Interviewer: The target is a bacterial globin: MSEPTIYEQIGGEATFRRIVDIFYARVEADPRLRHLFPADLEPGKEHQRLFLMQYFGGPRTYSERRGHPRLRMRHAPFPIGPRERDAWLEHMLAALNEAGVPEPARSVMENYFRHAAQAMMNRLGED

The starting minibinder is: ETEFERMLREVLSSPRLMRRFEEFLRIFGIDSMDELTEQQLDNHLSMFFSFLYGGPEALFEFFF

Predicted starting complex, target first:
């Protein structure tokens, strides 16, 4: 607790809620991505918010609610290609900006999301 | 035993899974699990096991 987490630096849950709300509003309006999401976006928004909050040093609520991976497996409705990855990243970076995420936390978060976008495309030839 | 503890134990007990998990982390720019806080490790283990069971498409839950 001696160093503030990114979660604390950027304003905690309220800021993550803004980020996710902006991200999903942009996704809902984007035909490149909308079809990848279910009709009701609210459960996904909550899951994404909790996951990101935990990663950046917020409460461990995501882990407390998460079931065993085999019991909660989720299948993507469609393959994700470079077009969808780039659109996802565009919207996430825009959400950080529009939510007013300050530096240096914004650059740290942006770097993580760039890597996450790569991960969605990475084959890990290790299969 | 928590789900985090179970996932961690599985990786720690298998040199093959450990190697694959570290490769998975390197995609995120992370050279070793030792760089991560417990919360970050929990998130990455969750993603890693979802990836193992459902492939890259299974990462939707975390980013979409």
């Amino acid at each position: 607790m001696s160093e503030p987490t990114i979660y604390e630096q950027i304003g905690g849950e309220a800021t993550f809620r803004r980020i996710v709300d902006i991200f999903y509003a942009r996704v809902e309006a984007d035909p490149r991505l909308r079809h990848l999401f279910p009709a009701d976006l609210e459960p996904g928004k909550e899951h994404q918010r909790l996951f990101l909050m935990q990663y950046f040093g917020g409460p461990r609520t995501y882990s407390e609610r998460r079931g065993h991976p085999r019991l909660r497996m989720r299948h993507a409705p469609f393959p994700i290609g470079p077009r969808e990855r780039d659109a996802w990243l565009e919207h996430m970076l825009a959400a950080l900006n529009e939510a007013g995420v300050p530096e240096p936390a914004r650059s740290v978060m942006e770097n993580y999301f760039r890597h996450a976008a790569q991960a969605m495309m990475n084959r890990l030839g290790e299969d | 035993e928590t789900e985090f503890e179970r996932m961690l134990r599985e990786v720690l007990s298998s040199p093959r899974l450990m190697r694959r998990f570290e490769e998975f982390l390197r995609i995120f720019g992370i050279d070793s699990m030792d760089e991560l806080t417990e919360q970050q490790l929990d998130n990455h283990l969750s993603m890693f096991f979802s990836f193992l069971y459902g492939g890259p498409e299974a990462l939707f839950e975390f980013f979409f």

Designer: All structures and effects here are computed predictions, plausible but untested by experiment.

Interviewer: What does replacing binder Phe28 to Ile do?

Designer: It is expected to reduce affinity sharply. From helix 2, Phe28 rests against target Tyr112, Ala116 and Ala119, whereas the mutant has no reliable bound position. A short, branched side chain probably cannot cover that patch.

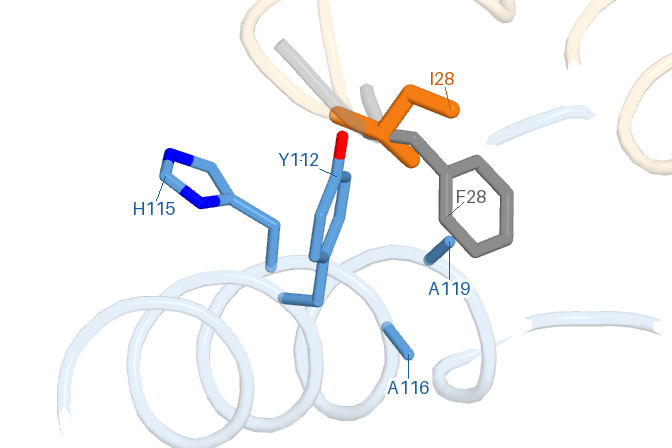
Phe28 to Ile near target Tyr112 and Ala116, with the old side chain gray, the new orange and target residues blue. In every panel, a dashed line is a polar contact in that particular model; the discussion ignores those that don't recur across predictions.

Interviewer: And Phe28 to Met, with Asp42 to Glu and Tyr53 to Leu?

Designer: A far poorer predicted binder, again without a trustworthy placement. Besides Phe28's packing, it puts at risk Asp42's salt bridges to target Arg60 and Arg66; Tyr53 has no consistent contact. The blame cannot be divided.

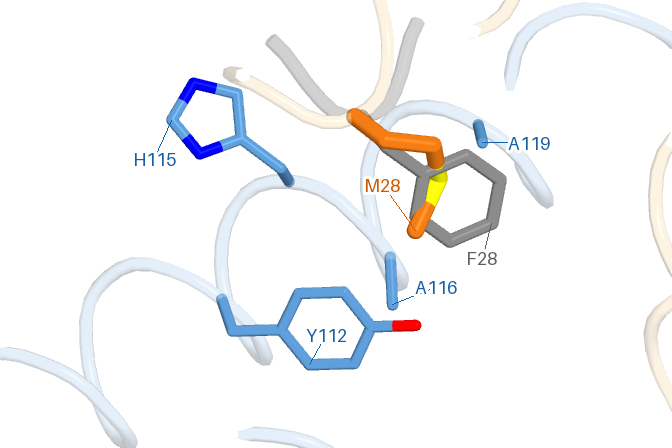
Phe28 to Met beside target Tyr112, Ala116 and Ala119.

Interviewer: What about Phe64 to Met?

Designer: That is expected to enhance affinity, and the mutant becomes the parent sequence. The binder's last residue gives up target Leu33 and Trp88 but keeps Leu36, Phe37, Ile80 and Met120, while neighboring Phe63 gains target Tyr112. Flexible methionine may fit this greasy pocket more comfortably.

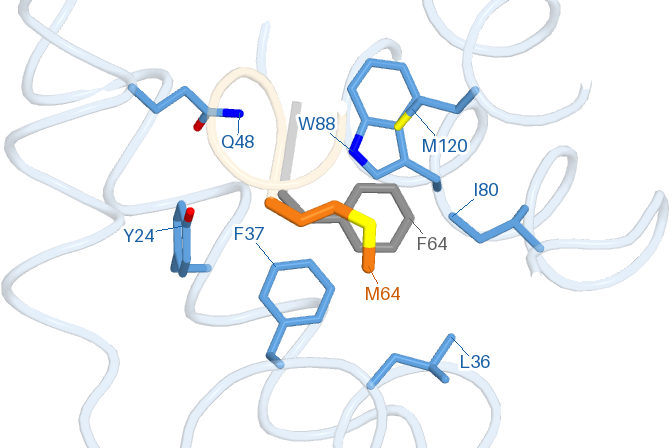
Phe64 to Met among target Leu36, Phe37, Ile80 and Met120.

Interviewer: Phe28 to Asn?

Designer: Predicted affinity drops steeply, and no dependable complex emerges. A small polar amide is presumably a poor substitute for a ring lying across target Tyr112, His115, Ala116 and Ala119.

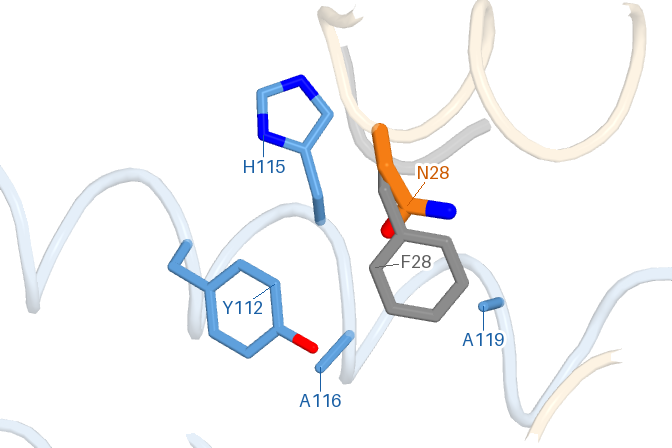
Phe28 to Asn, overlaid on the earlier design's pose, near target His115 and Ala119.

Interviewer: How does Gln40 to His fare?

Designer: It is a much poorer predicted binder. Both helix 3 side chains pack against target Tyr55 and hydrogen-bond to its backbone, so local contacts don't explain it. Nearby, binder Glu38 and Gln39 lose their hold on target Arg60.

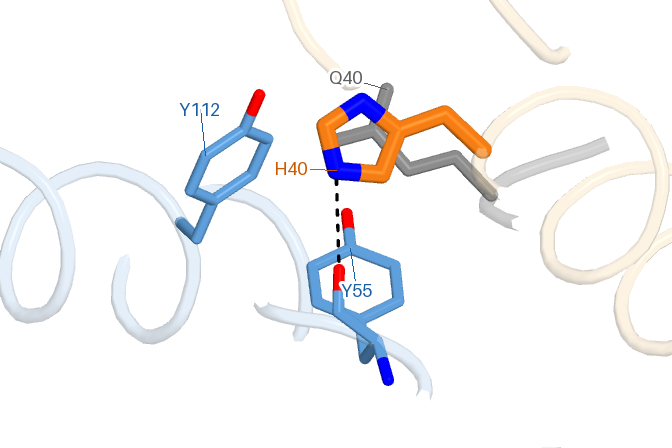
Gln40 to His beside target Tyr55 and Tyr112.

Interviewer: And Asn43 to Pro?

Designer: This should greatly reduce predicted affinity. Asn43 hydrogen-bonds to target Gln54 and the backbone of target Phe51, and leans on Tyr55. Proline only packs, against target Phe51 and Tyr62, and may also distort helix 3.

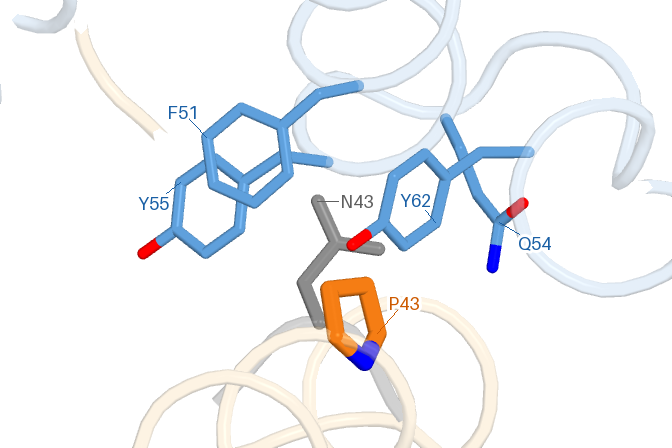
Asn43 to Pro with target Phe51, Gln54, Tyr55 and Tyr62.

Interviewer: Suppose we combine Glu23 to Tyr, Asn43 to Arg and Phe49 to Val.

Designer: The result is a far poorer predicted binder that cannot be placed with confidence. Binder Glu23 and Phe49 have little target contact, so I suspect long arginine disrupts Asn43's hydrogen-bonding site, though it isn't tried alone.

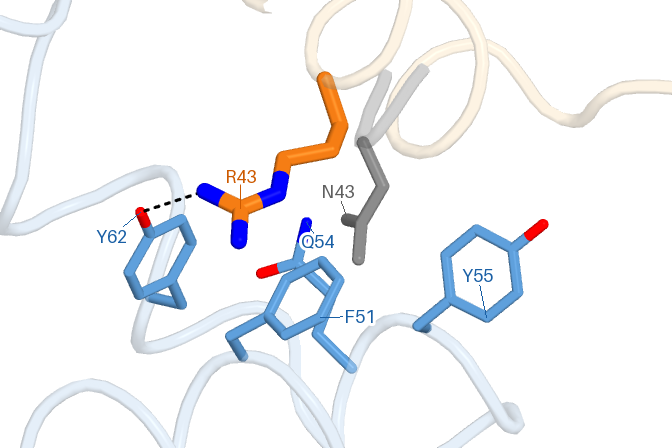
Asn43 to Arg near target Phe51, Gln54 and Tyr55.

Interviewer: What about Gln39 to Asn, Phe51 to Tyr and Met64 to Phe?

Designer: Expected affinity is essentially unchanged, so the parent sequence stays. Asn39 adds a hydrogen bond to target Arg60, and Tyr51 one to the target's Leu124 backbone. Phe64 regains target Trp88 but loses the backbone bond to Tyr24. Gains and losses may cancel.

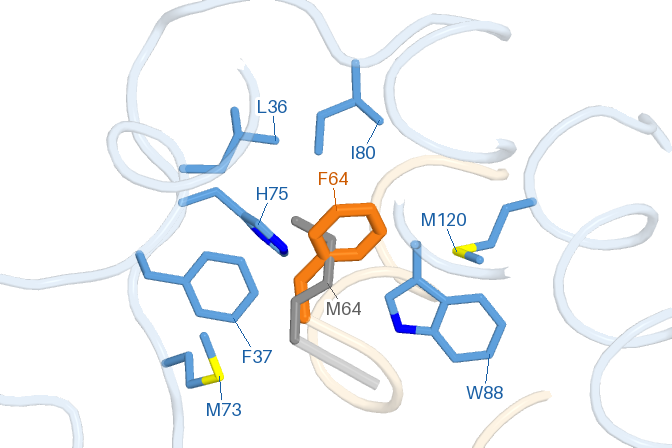
Met64 to Phe among target Leu36, Phe37, Trp88 and Met120.

Interviewer: Pro56 to Asp?

Designer: A large reduction in affinity is expected. In helix 4, Pro56 sits against target Met120, Met121 and Arg123. Aspartate forms a salt bridge with Arg123 but abandons both methionines, and binder Leu59 leaves target Ala119. Negative charge may suit this spot badly.

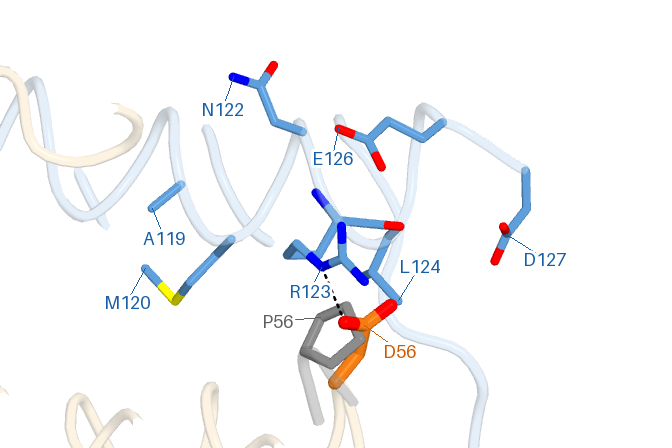
Pro56 to Asp near target Met120 and Arg123.

Interviewer: And Glu61 to Leu?

Designer: It makes a far poorer predicted binder. Glu61 has a salt bridge to target Arg72 and a backbone bond to His47; leucine instead lies against target Arg74, His75 and Ala76. A greasy side chain may pull helix 4 out of position, as binder Phe63 also loses target Tyr112.

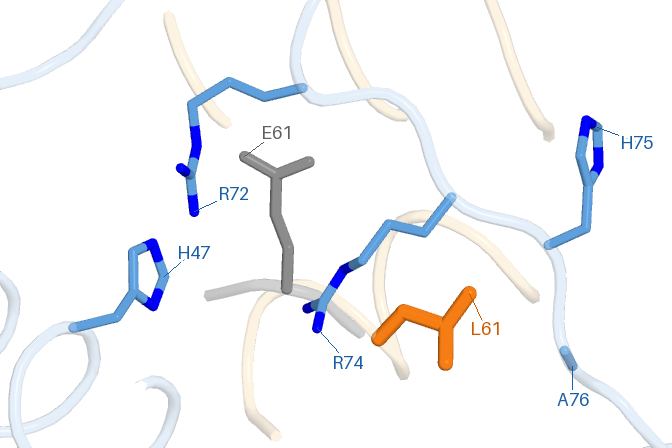
Glu61 to Leu with target His47, Arg72, Arg74 and His75.

Interviewer: What does Phe63 to Tyr do?

Designer: We get a better predicted binder, which becomes the parent sequence. The helix 4 ring still nestles among target Phe51, Trp88, Tyr112, Ala116 and Met120, and now hydrogen-bonds to Tyr112. The added hydroxyl probably supplies a polar anchor while preserving the ring's fit.

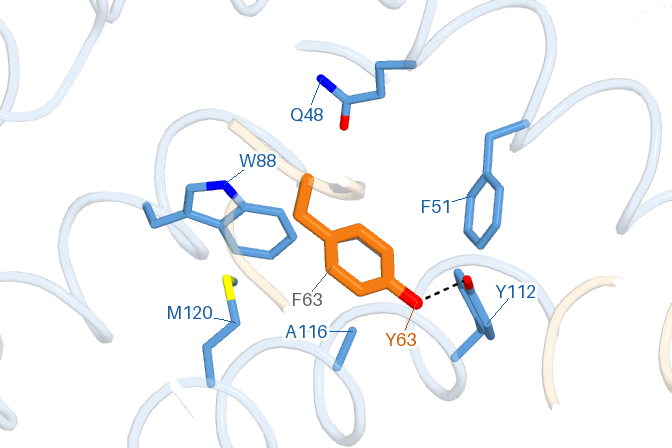
Phe63 to Tyr among target Phe51, Trp88 and Tyr112.

Interviewer: How about Gln39 to Asn, Phe60 to Arg and Glu61 to Gln?

Designer: Together they are expected to enhance affinity, and all three enter the parent sequence. Binder Arg60 keeps target Ile80, trades Met120 for His75 and hydrogen-bonds to the Phe78 backbone. Asn39 again bonds to target Arg60. Gln61 only grazes the target, as does Glu61 in the preceding parent, so that earlier salt bridge seems dispensable. No single replacement can take the credit.

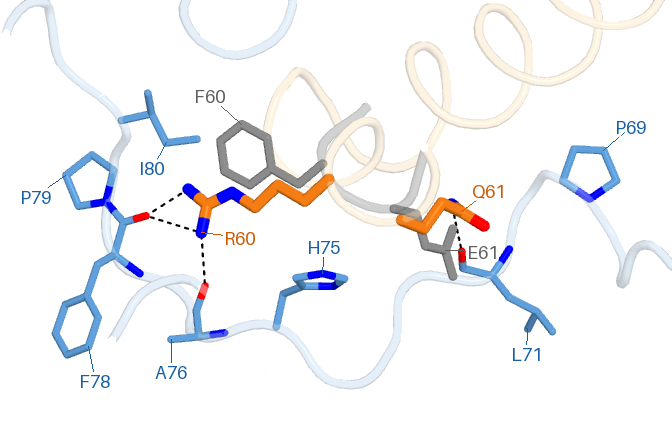
Phe60 to Arg and Glu61 to Gln near target His75, Phe78 and Ile80.

Interviewer: Then Glu3 to Pro, Tyr53 to Glu and Tyr63 to Phe?

Designer: That mutant is a poorer predicted binder. Position 3 loses its packing on target Pro69, and position 63 its hydrogen bond to target Tyr112, although Glu53 gains a salt bridge to target Arg70. Losing the hydroxyl plausibly contributes, given its earlier benefit.

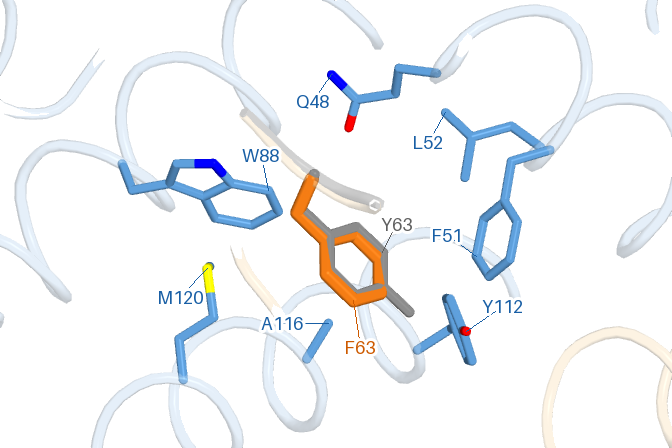
Tyr63 to Phe beside target Trp88 and Tyr112.

Interviewer: Ile27 to Leu, Asn43 to Lys and Phe49 to Tyr?

Designer: Affinity is expected to fall heavily, with no credible binding arrangement. Ile27 normally touches target Ala119, and Phe49 just brushes target Arg70. Lysine may be too long to reproduce Asn43's hydrogen bonds, but the other replacements could matter too.

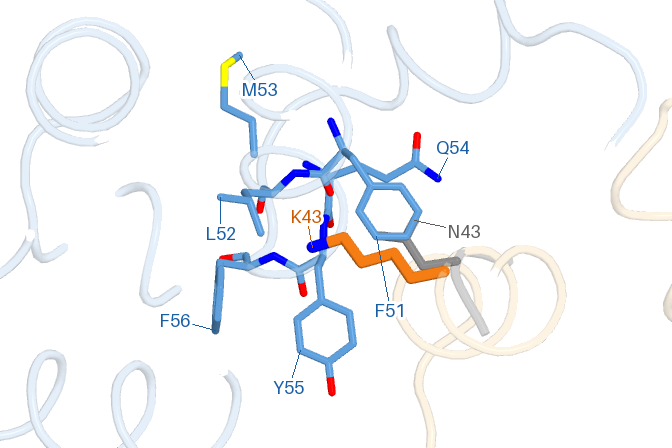
Asn43 to Lys, overlaid on the earlier design's pose, near target Phe51, Gln54 and Tyr55.

Interviewer: What about Pro56 to Lys?

Designer: Predicted affinity holds about level, and the parent sequence is kept. Lysine loses proline's packing on target Met120, retains Asn122 and hydrogen-bonds to the backbones of Ala119 and Met121. Those bonds may compensate in a way aspartate's salt bridge does not.

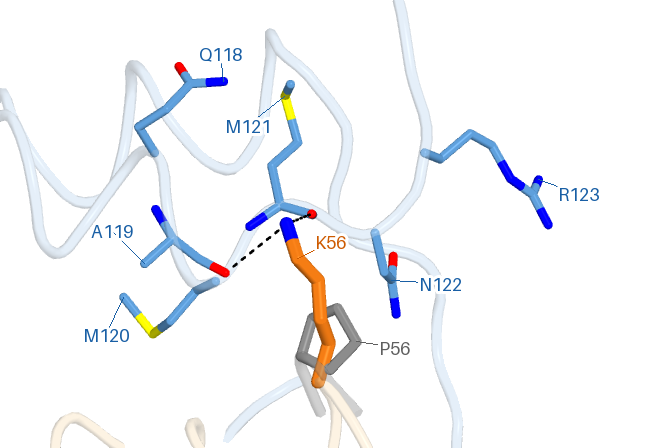
Pro56 to Lys near target Ala119, Met121 and Asn122.

Interviewer: And binder Phe51 to Leu?

Designer: No real change in affinity is expected, so it isn't adopted. Phenylalanine only skims target Arg123, and leucine Leu124, suggesting this helix 3 position contributes little.

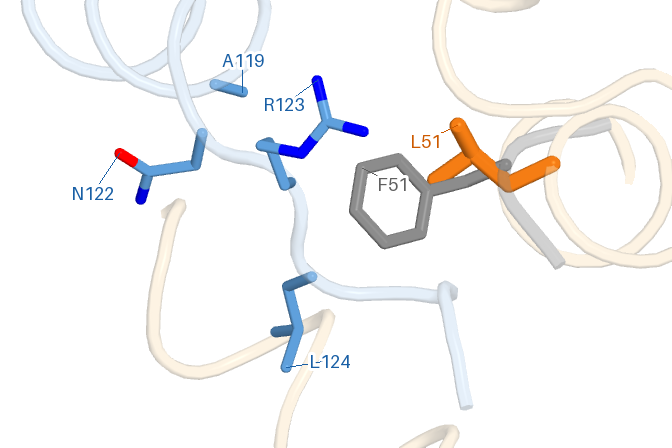
Binder Phe51 to Leu near target Arg123 and Leu124.

Interviewer: Which design comes out best?

Designer: The one carrying Gln39 to Asn, Phe60 to Arg, Glu61 to Gln, Phe63 to Tyr and Phe64 to Met. It is a far better predicted binder than the start, with a confidently modelled interface: ETEFERMLREVLSSPRLMRRFEEFLRIFGIDSMDELTENQLDNHLSMFFSFLYGGPEALRQFYM

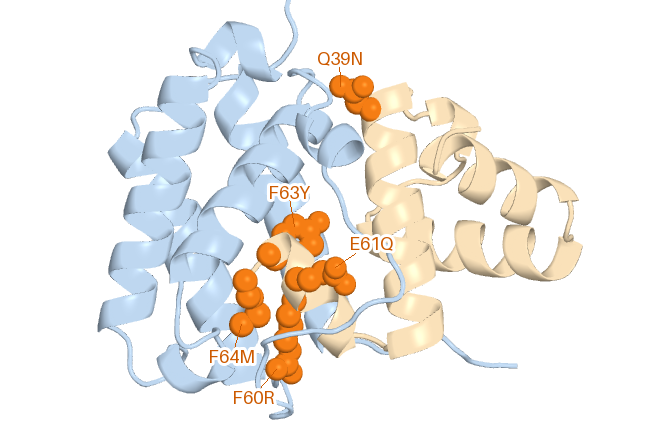
The final complex, with the target pale blue, the binder pale orange and side chains that differ from the start as orange spheres.

Interviewer: What does this target want from a binder?

Designer: The predictions favor nonpolar anchors: phenylalanine at 28 over target Ala116 and Ala119, tyrosine at 63 bonding to target Tyr112, and methionine at 64 against target Leu36, Phe37 and Ile80. On helix 3 they favor polar side chains: Gln40 at target Tyr55, Asn43 at target Phe51 and Gln54, and Asp42 facing target Arg60 and Arg66. Binder Asn39, Arg60 and Gln61 are supported only as a group, while position 51 looks tolerant and 56 accepts proline or lysine.

They disfavor losing the ring at 28, histidine at 40, aspartate at 56, leucine at 61 and proline at 43, where long basic side chains are also suspect.